Mutating a helical minibinder against a DUF5659 protein

The target was a DUF5659 domain-containing protein from Desulfosarcina alkanivorans: MSVQSQRLETTDIYKSAVFLCNGGRLAGVRFKERKRGIVSFLIEGDGILQVDLDYRNGSAQVNALQLRHTLNHLRDVLFTRLREQGERKHGNRTGGHRSGQAY

The starting design was a 94-residue minibinder: QSIKEIKSEAKFLREILKKYKKRGDKFFKEYGDDDSAIQLLEILMDQADNAIENIEESNDDDSLQFVEEQLSELIEALKDIEELLSFLEEFDNQ

The two are predicted to dock like this:
Amino acid sequence: MSVQSQRLETTDIYKSAVFLCNGGRLAGVRFKERKRGIVSFLIEGDGILQVDLDYRNGSAQVNALQLRHTLNHLRDVLFTRLREQGERKHGNRTGGHRSGQAY
Amino acid sequence: QSIKEIKSEAKFLREILKKYKKRGDKFFKEYGDDDSAIQLLEILMDQADNAIENIEESNDDDSLQFVEEQLSELIEALKDIEELLSFLEEFDNQ
Repeated sequence: MSVQSQRLETTDIYKSAVFLCNGGRLAGVRFKERKRGIVSFLIEGDGILQVDLDYRNGSAQVNALQLRHTLNHLRDVLFTRLREQGERKHGNRTGGHRSGQAY
Repeated sequence: QSIKEIKSEAKFLREILKKYKKRGDKFFKEYGDDDSAIQLLEILMDQADNAIENIEESNDDDSLQFVEEQLSELIEALKDIEELLSFLEEFDNQ
């Protein structure tokens, strides 16, 4: 099994959605430290470096409905991580737990 | 709830959105438009604006269910906007 899986980290939610529409998959969300941006998405997949080039050149293409659904998915992922991070900082860990721990 | 009542509620919620946009101005200026959190904030504010517009343009001939859905979307967007603003404000103060 020899598959070259390319990886990118990006602070651009639109680019992230375009990757996911083109066979990429979300590997994670990272909260940045001090003045390096705020939130980035970690994307994996075959051909994502070419998609990155196409995006920057303005030639990337996506299905509009798929883009809408993917942006909604990334929104849900981001808010799940925001709530999870807030619980850790404020000591809201109880016997019960909240959904969204997968990231 | 009637379409007229929903339109009145939307006017109130528009004022809340204006306050949220003021809170967001410094983040748009400081971080620009190439951060995922800032881009999401803009998306949510546009969604709230669109829902308000759809409600304000409605009349008695429109589906009450459609207008109710627009109000629900507006309320949810405003909740998400406030949560994201609170996160950004905490992040900025670290």

The site combined a target helix bearing R75, L78, F79 and L82, a strand bearing I38 and V39, and the stretch from T11 to Y14. The binder met it with its second and third helices and the loop before the second. All structures, and all verdicts on whether binding rose, fell or held, came from computation rather than measurement. Each variant was compared with the parent sequence, the best design up to that point. Mutations always refer to the binder.

1. I3K changed a first-helix residue with no steady target contact. The variant was an equally good predicted binder, and the lysine made no lasting contact either.

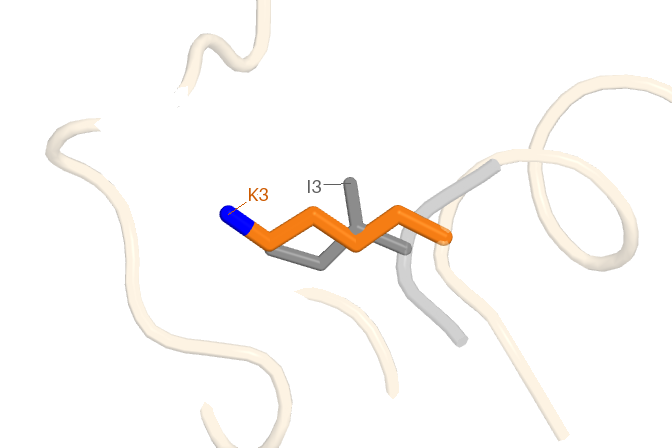
I3K, with no target residue near enough to draw; close-ups show old side chains in gray, new ones in orange and target residues in blue. Dashes in these pictures mark polar contacts in a single prediction; a bond that most other predictions lack is treated as absent in the text.

2. In Y31R+I43Y+I81V, loop residue Y31 had rested against target I38, second-helix I43 against target Y14, and third-helix I81 against no target residue. This variant was expected to be a much stronger binder and became the parent sequence. The pose shifted: R31 hydrogen-bonded to the backbone of target R36 and G37, Y43 lay against target R75, and V81 made no steady contact. Arginine's long reach and hydrogen-bond donors suit exposed backbone, but this variant alone could not apportion the credit.

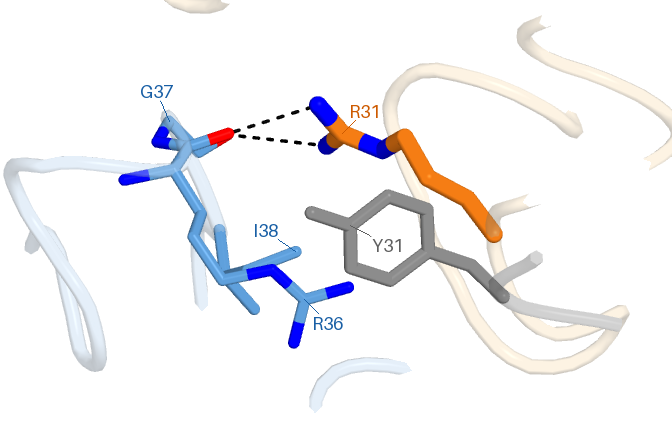
Y31R beside target R36, G37 and I38.

3. L40F+L44I+Q94N altered L40, which nestled against target R75, L78 and F79, along with L44 and Q94, which grazed target F79 and K89 respectively. The result was a poorer predicted binder. F40 kept the leucine's partners, but I44 and N94 lost their light contacts, and binder D80 lost its salt bridge to target R83. Any of the three mutations could have been responsible.

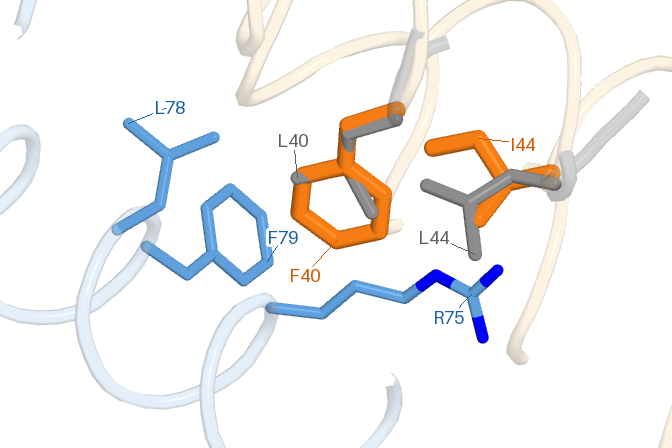
L40F and L44I with target R75, L78 and F79.

4. R31Y restored the original tyrosine in place of the arginine bonded to the target backbone at R36 and G37. A weaker binder was expected. The tyrosine leaned on target G37 and I38 without those hydrogen bonds, and binder F87 and F91 lost some packing. This suggested that arginine had supplied part of the gain in variant 2.

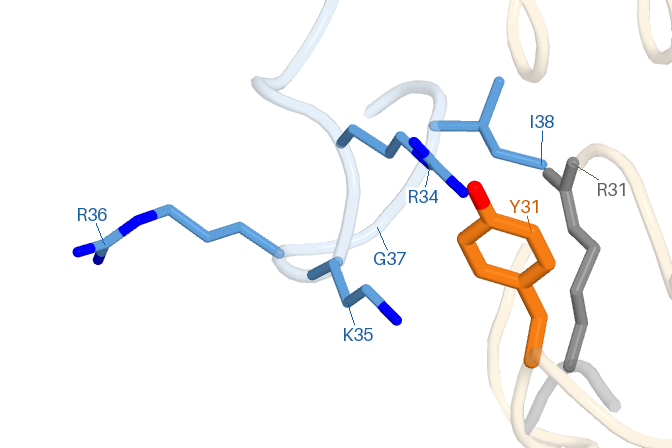
R31Y alongside target residues R34 through I38.

5. L40F alone enlarged the side chain facing target R75, L78 and F79. It was neither a better nor a poorer predicted binder. The ring kept all three partners, so this patch apparently accepted either hydrophobic residue. Binder D80 again lost its salt bridge, which pointed to L44I, Q94N or the combination as the likelier problem in variant 3.

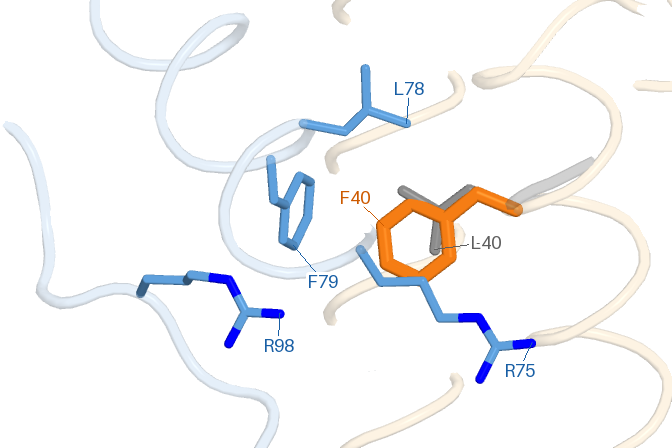
L40F among target R75, L78, F79 and R98.

6. D34T replaced a loop aspartate that touched target D12 and hydrogen-bonded through its own backbone to target T11 and D12. The variant was expected to bind about as well as the parent sequence. Threonine, also short and polar, kept all these contacts, so the negative charge seemed dispensable.

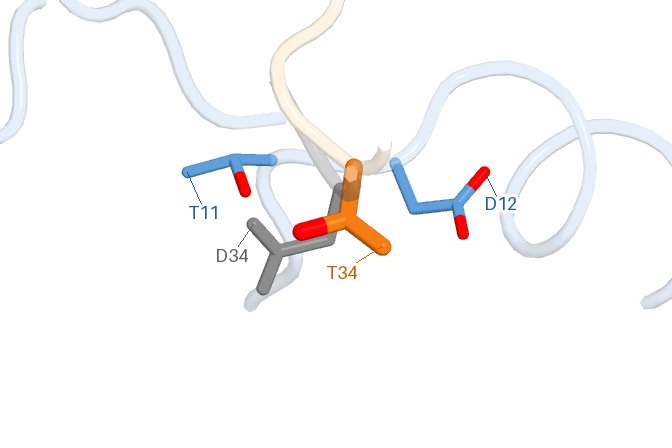
D34T next to target T11 and D12.

7. A37L+Y43S+E90Q changed A37, which only brushed target L78; Y43, which lay against target R75; and E90, which hydrogen-bonded to target H90. A comparable predicted binder resulted, and the parent sequence stayed. L37 reached target V39, L78 and L82, while S43 and Q90 gave up their predecessors' contacts and merely skimmed target Y14 and K89. Gains and losses may have cancelled.

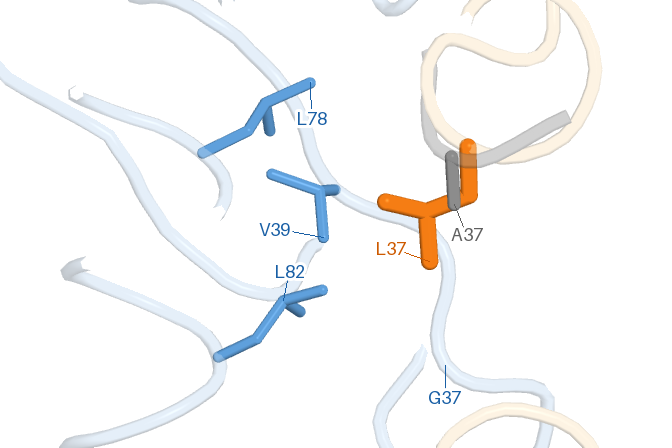
A37L with target G37, V39, L78 and L82.

8. A37L by itself lengthened the second-helix alanine that scarcely reached target L78. This was a better predicted binder, and it became the parent sequence. Leucine settled against target V39, L78 and L82, probably filling hydrophobic space that a methyl group had left empty. Binder Y43 now touched target L71 and hydrogen-bonded to N72, though binder D34 lost its bond to target D12. By inference, Y43S, E90Q or both had offset this benefit in variant 7.

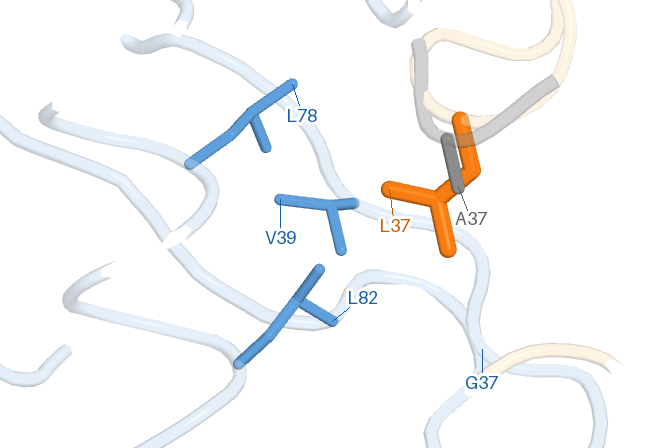
A37L amid target G37, V39, L78 and L82.

9. Q39L+Q47H+F91L involved both contacting helices. Q39 had lain along target D12, I13 and Y14, hydrogen-bonding to D12 and the I13 backbone. Q47 had grazed target N72 and R75, and F91 had rested on target F31, R36, G37 and L82. The variant was expected to be a far weaker binder. L39 kept the packing but could not form the hydrogen bonds, H47 made no steady contact, and L91 made only glancing ones. Losing either the amide at 39 or the ring at 91 was a plausible cause.

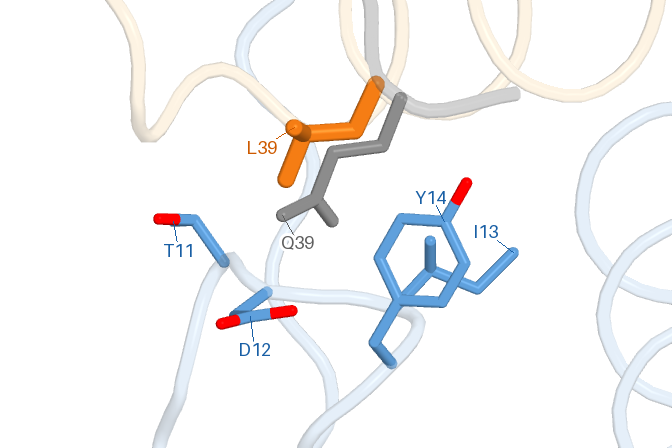
Q39L against target T11, D12, I13 and Y14.

10. Q1M changed the first residue, which had no lasting contact with the target. An equally strong binder was expected, and methionine likewise stayed out of the interface.

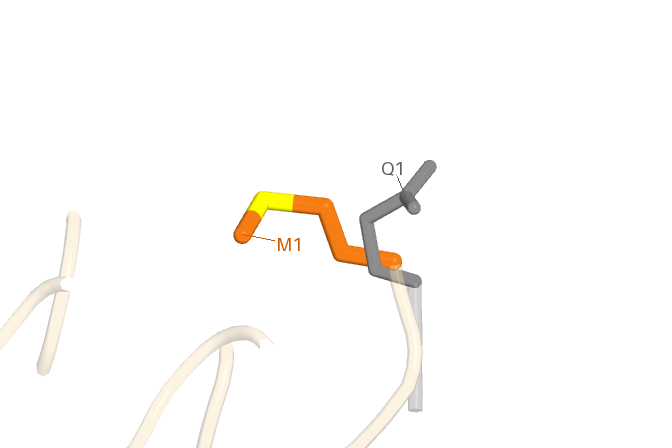
Q1M, with no target residue close enough to show.

11. D34I replaced the aspartate whose backbone bonded to target T11 and whose charge sat near the like charge of target D12. The variant was a much poorer predicted binder, and no reliable pose emerged. Threonine had been tolerated in the earlier parent sequence, so neither charge removal nor branching was an obvious cause. This loop may need a short polar side chain, though the contacts did not show why.

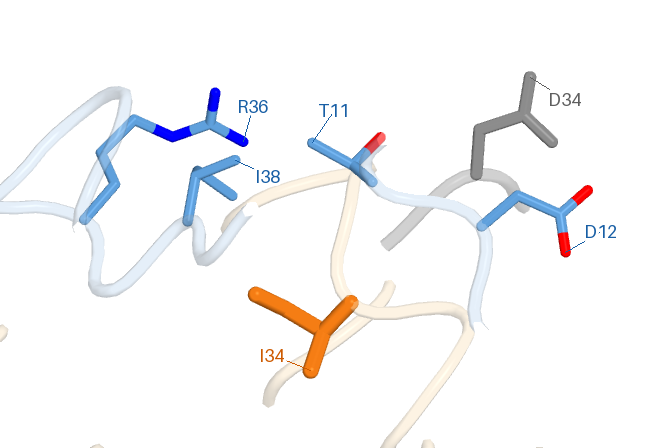
D34I laid onto the parent's pose, with target T11, D12, R36 and I38.

12. In E15K+S36A+S86G, only S36 had steadily touched the target, bonding backbone to backbone with T11 and also hydrogen-bonding to the V39 backbone. A far weaker binder was expected, with no dependable placement on the target. Alanine lacks serine's hydroxyl, and glycine can loosen a helix, but neither effect was isolated.

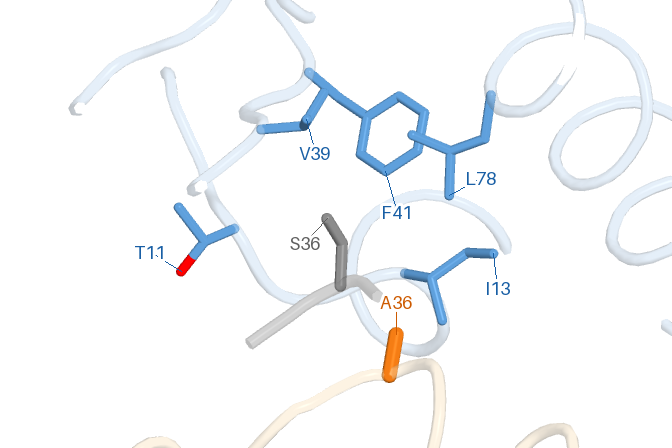
S36A overlaid on the parent's pose, with target T11, I13, V39, F41 and L78.

13. E30S+D34I+D62N changed two residues without steady target contacts, plus the aspartate bonded to target T11. It was a far poorer predicted binder, and its pose was uncertain. D34I alone had done the same, so little could be learned about the other two mutations.

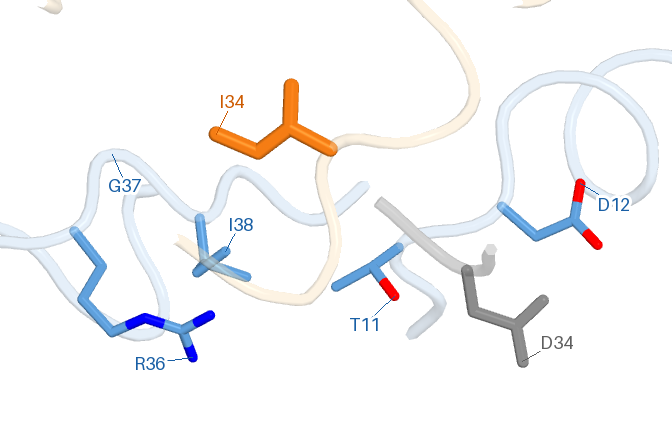
D34I placed on the parent's pose, near target T11, D12, R36, G37 and I38.

14. R31W put a bulky aromatic residue where arginine had bonded to the backbone of target R36 and G37. This variant was expected to be a much weaker binder. Tryptophan only leaned on target R36. As with tyrosine, ring packing apparently could not replace the hydrogen bonds.

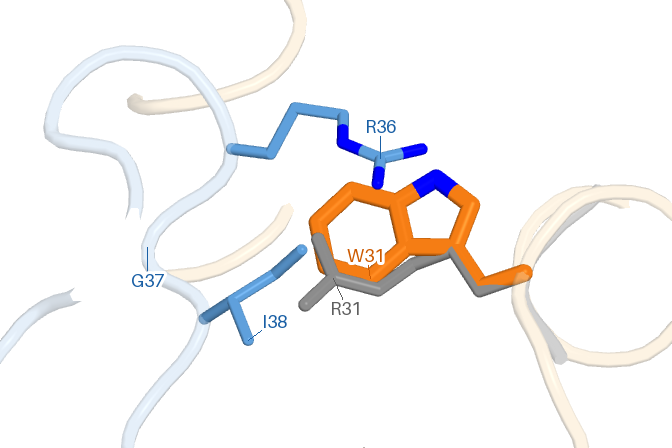
R31W by target R36, G37 and I38.

15. D34I+N50E+D62N altered the aspartate beside target T11 and D12, along with two residues that made no steady target contact. The outcome was a much poorer predicted binder that could not be placed with confidence. D34I was again a sufficient explanation, and its companions did not rescue it.

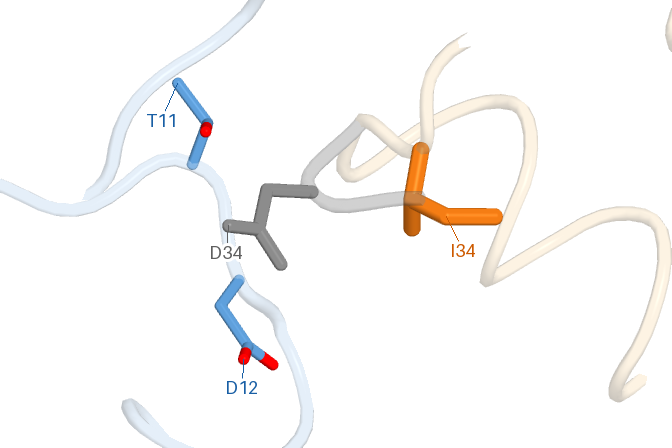
D34I superimposed on the parent's pose, with target T11 and D12.

16. R31Q+E83D+F91W changed the backbone-bonding R31; E83, which touched target F79 and formed a salt bridge with target R83; and F91, which lay on target F31, R36, G37 and L82. The variant was expected to be a far weaker binder. Q31 and D83 hardly reached the target, and their predecessors' polar bonds were gone, probably because both were shorter. W91 gained hydrogen bonds to the backbone of target R34 and K35 but left F31 and L82. Its own effect could not be separated.

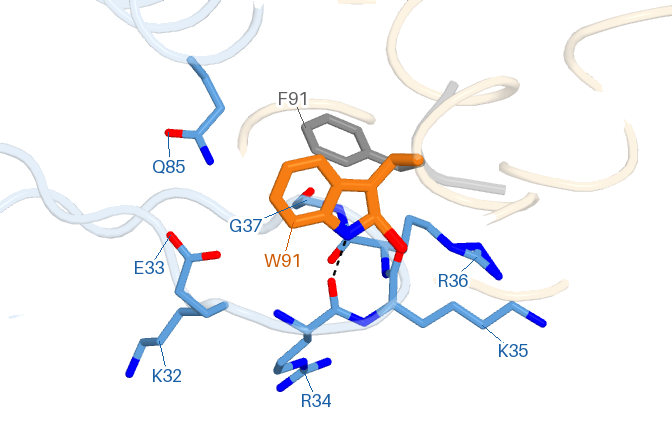
F91W with target K32 through G37 and Q85.

17. D34G+Q39E+F87L replaced the aspartate bonded to target T11, the glutamine bonded to target D12 and I13, and a phenylalanine resting on target L82 and R83. This was a far poorer predicted binder, with no trustworthy pose. Glycine may have loosened the loop, glutamate may have repelled target D12, and leucine offered less packing surface, but none was tested alone.

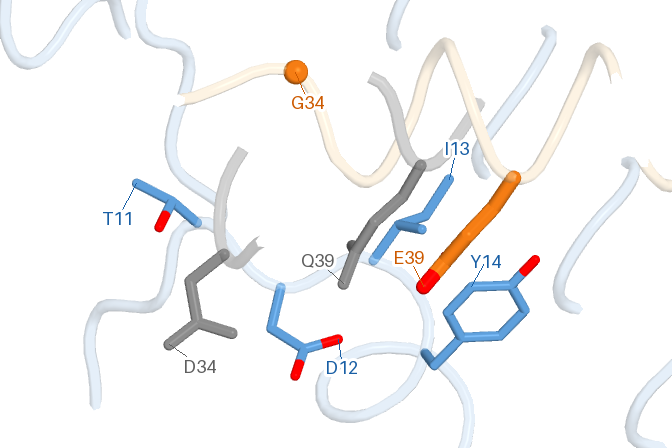
Q39E and D34G laid onto the parent's pose, with target T11, D12, I13 and Y14.

The best design was variant 8, which carried Y31R+A37L+I43Y+I81V and was expected to be a much stronger binder than the starting design: QSIKEIKSEAKFLREILKKYKKRGDKFFKERGDDDSLIQLLEYLMDQADNAIENIEESNDDDSLQFVEEQLSELIEALKDVEELLSFLEEFDNQ

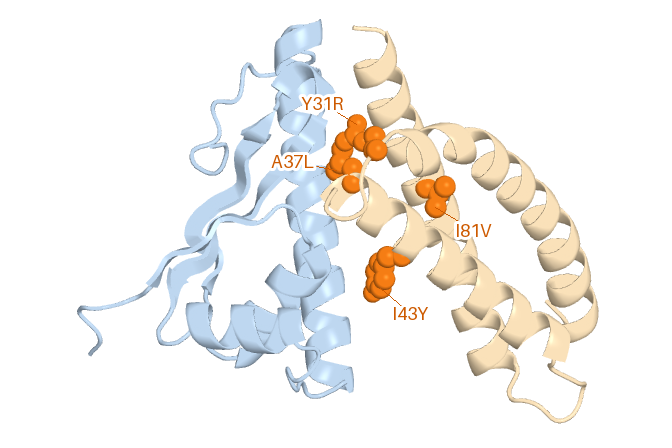
The final complex, with the target in pale blue, the binder in pale orange and side chains differing from the start as orange spheres.

The predictions favored a hydrophobic center edged with hydrogen bonds. In the center, leucine at binder position 37 suited target V39, L78 and L82 better than alanine, and position 40 accepted leucine or phenylalanine. Binder L44, L84, F87 and F91 extended the packing over target F79, L82 and F31. At the edge, the clearest preferences were arginine at 31, reaching the target backbone, and short polar aspartate or threonine at 34. Binder S36, Q39, Y43, E83 and E90 supplied further polar bonds and seemed worth keeping, although they were only changed alongside other mutations. The predictions argued against aromatic residues at 31 and isoleucine at 34 and, less certainly, against removing the amide at 39 or shrinking the phenylalanines at 87 and 91.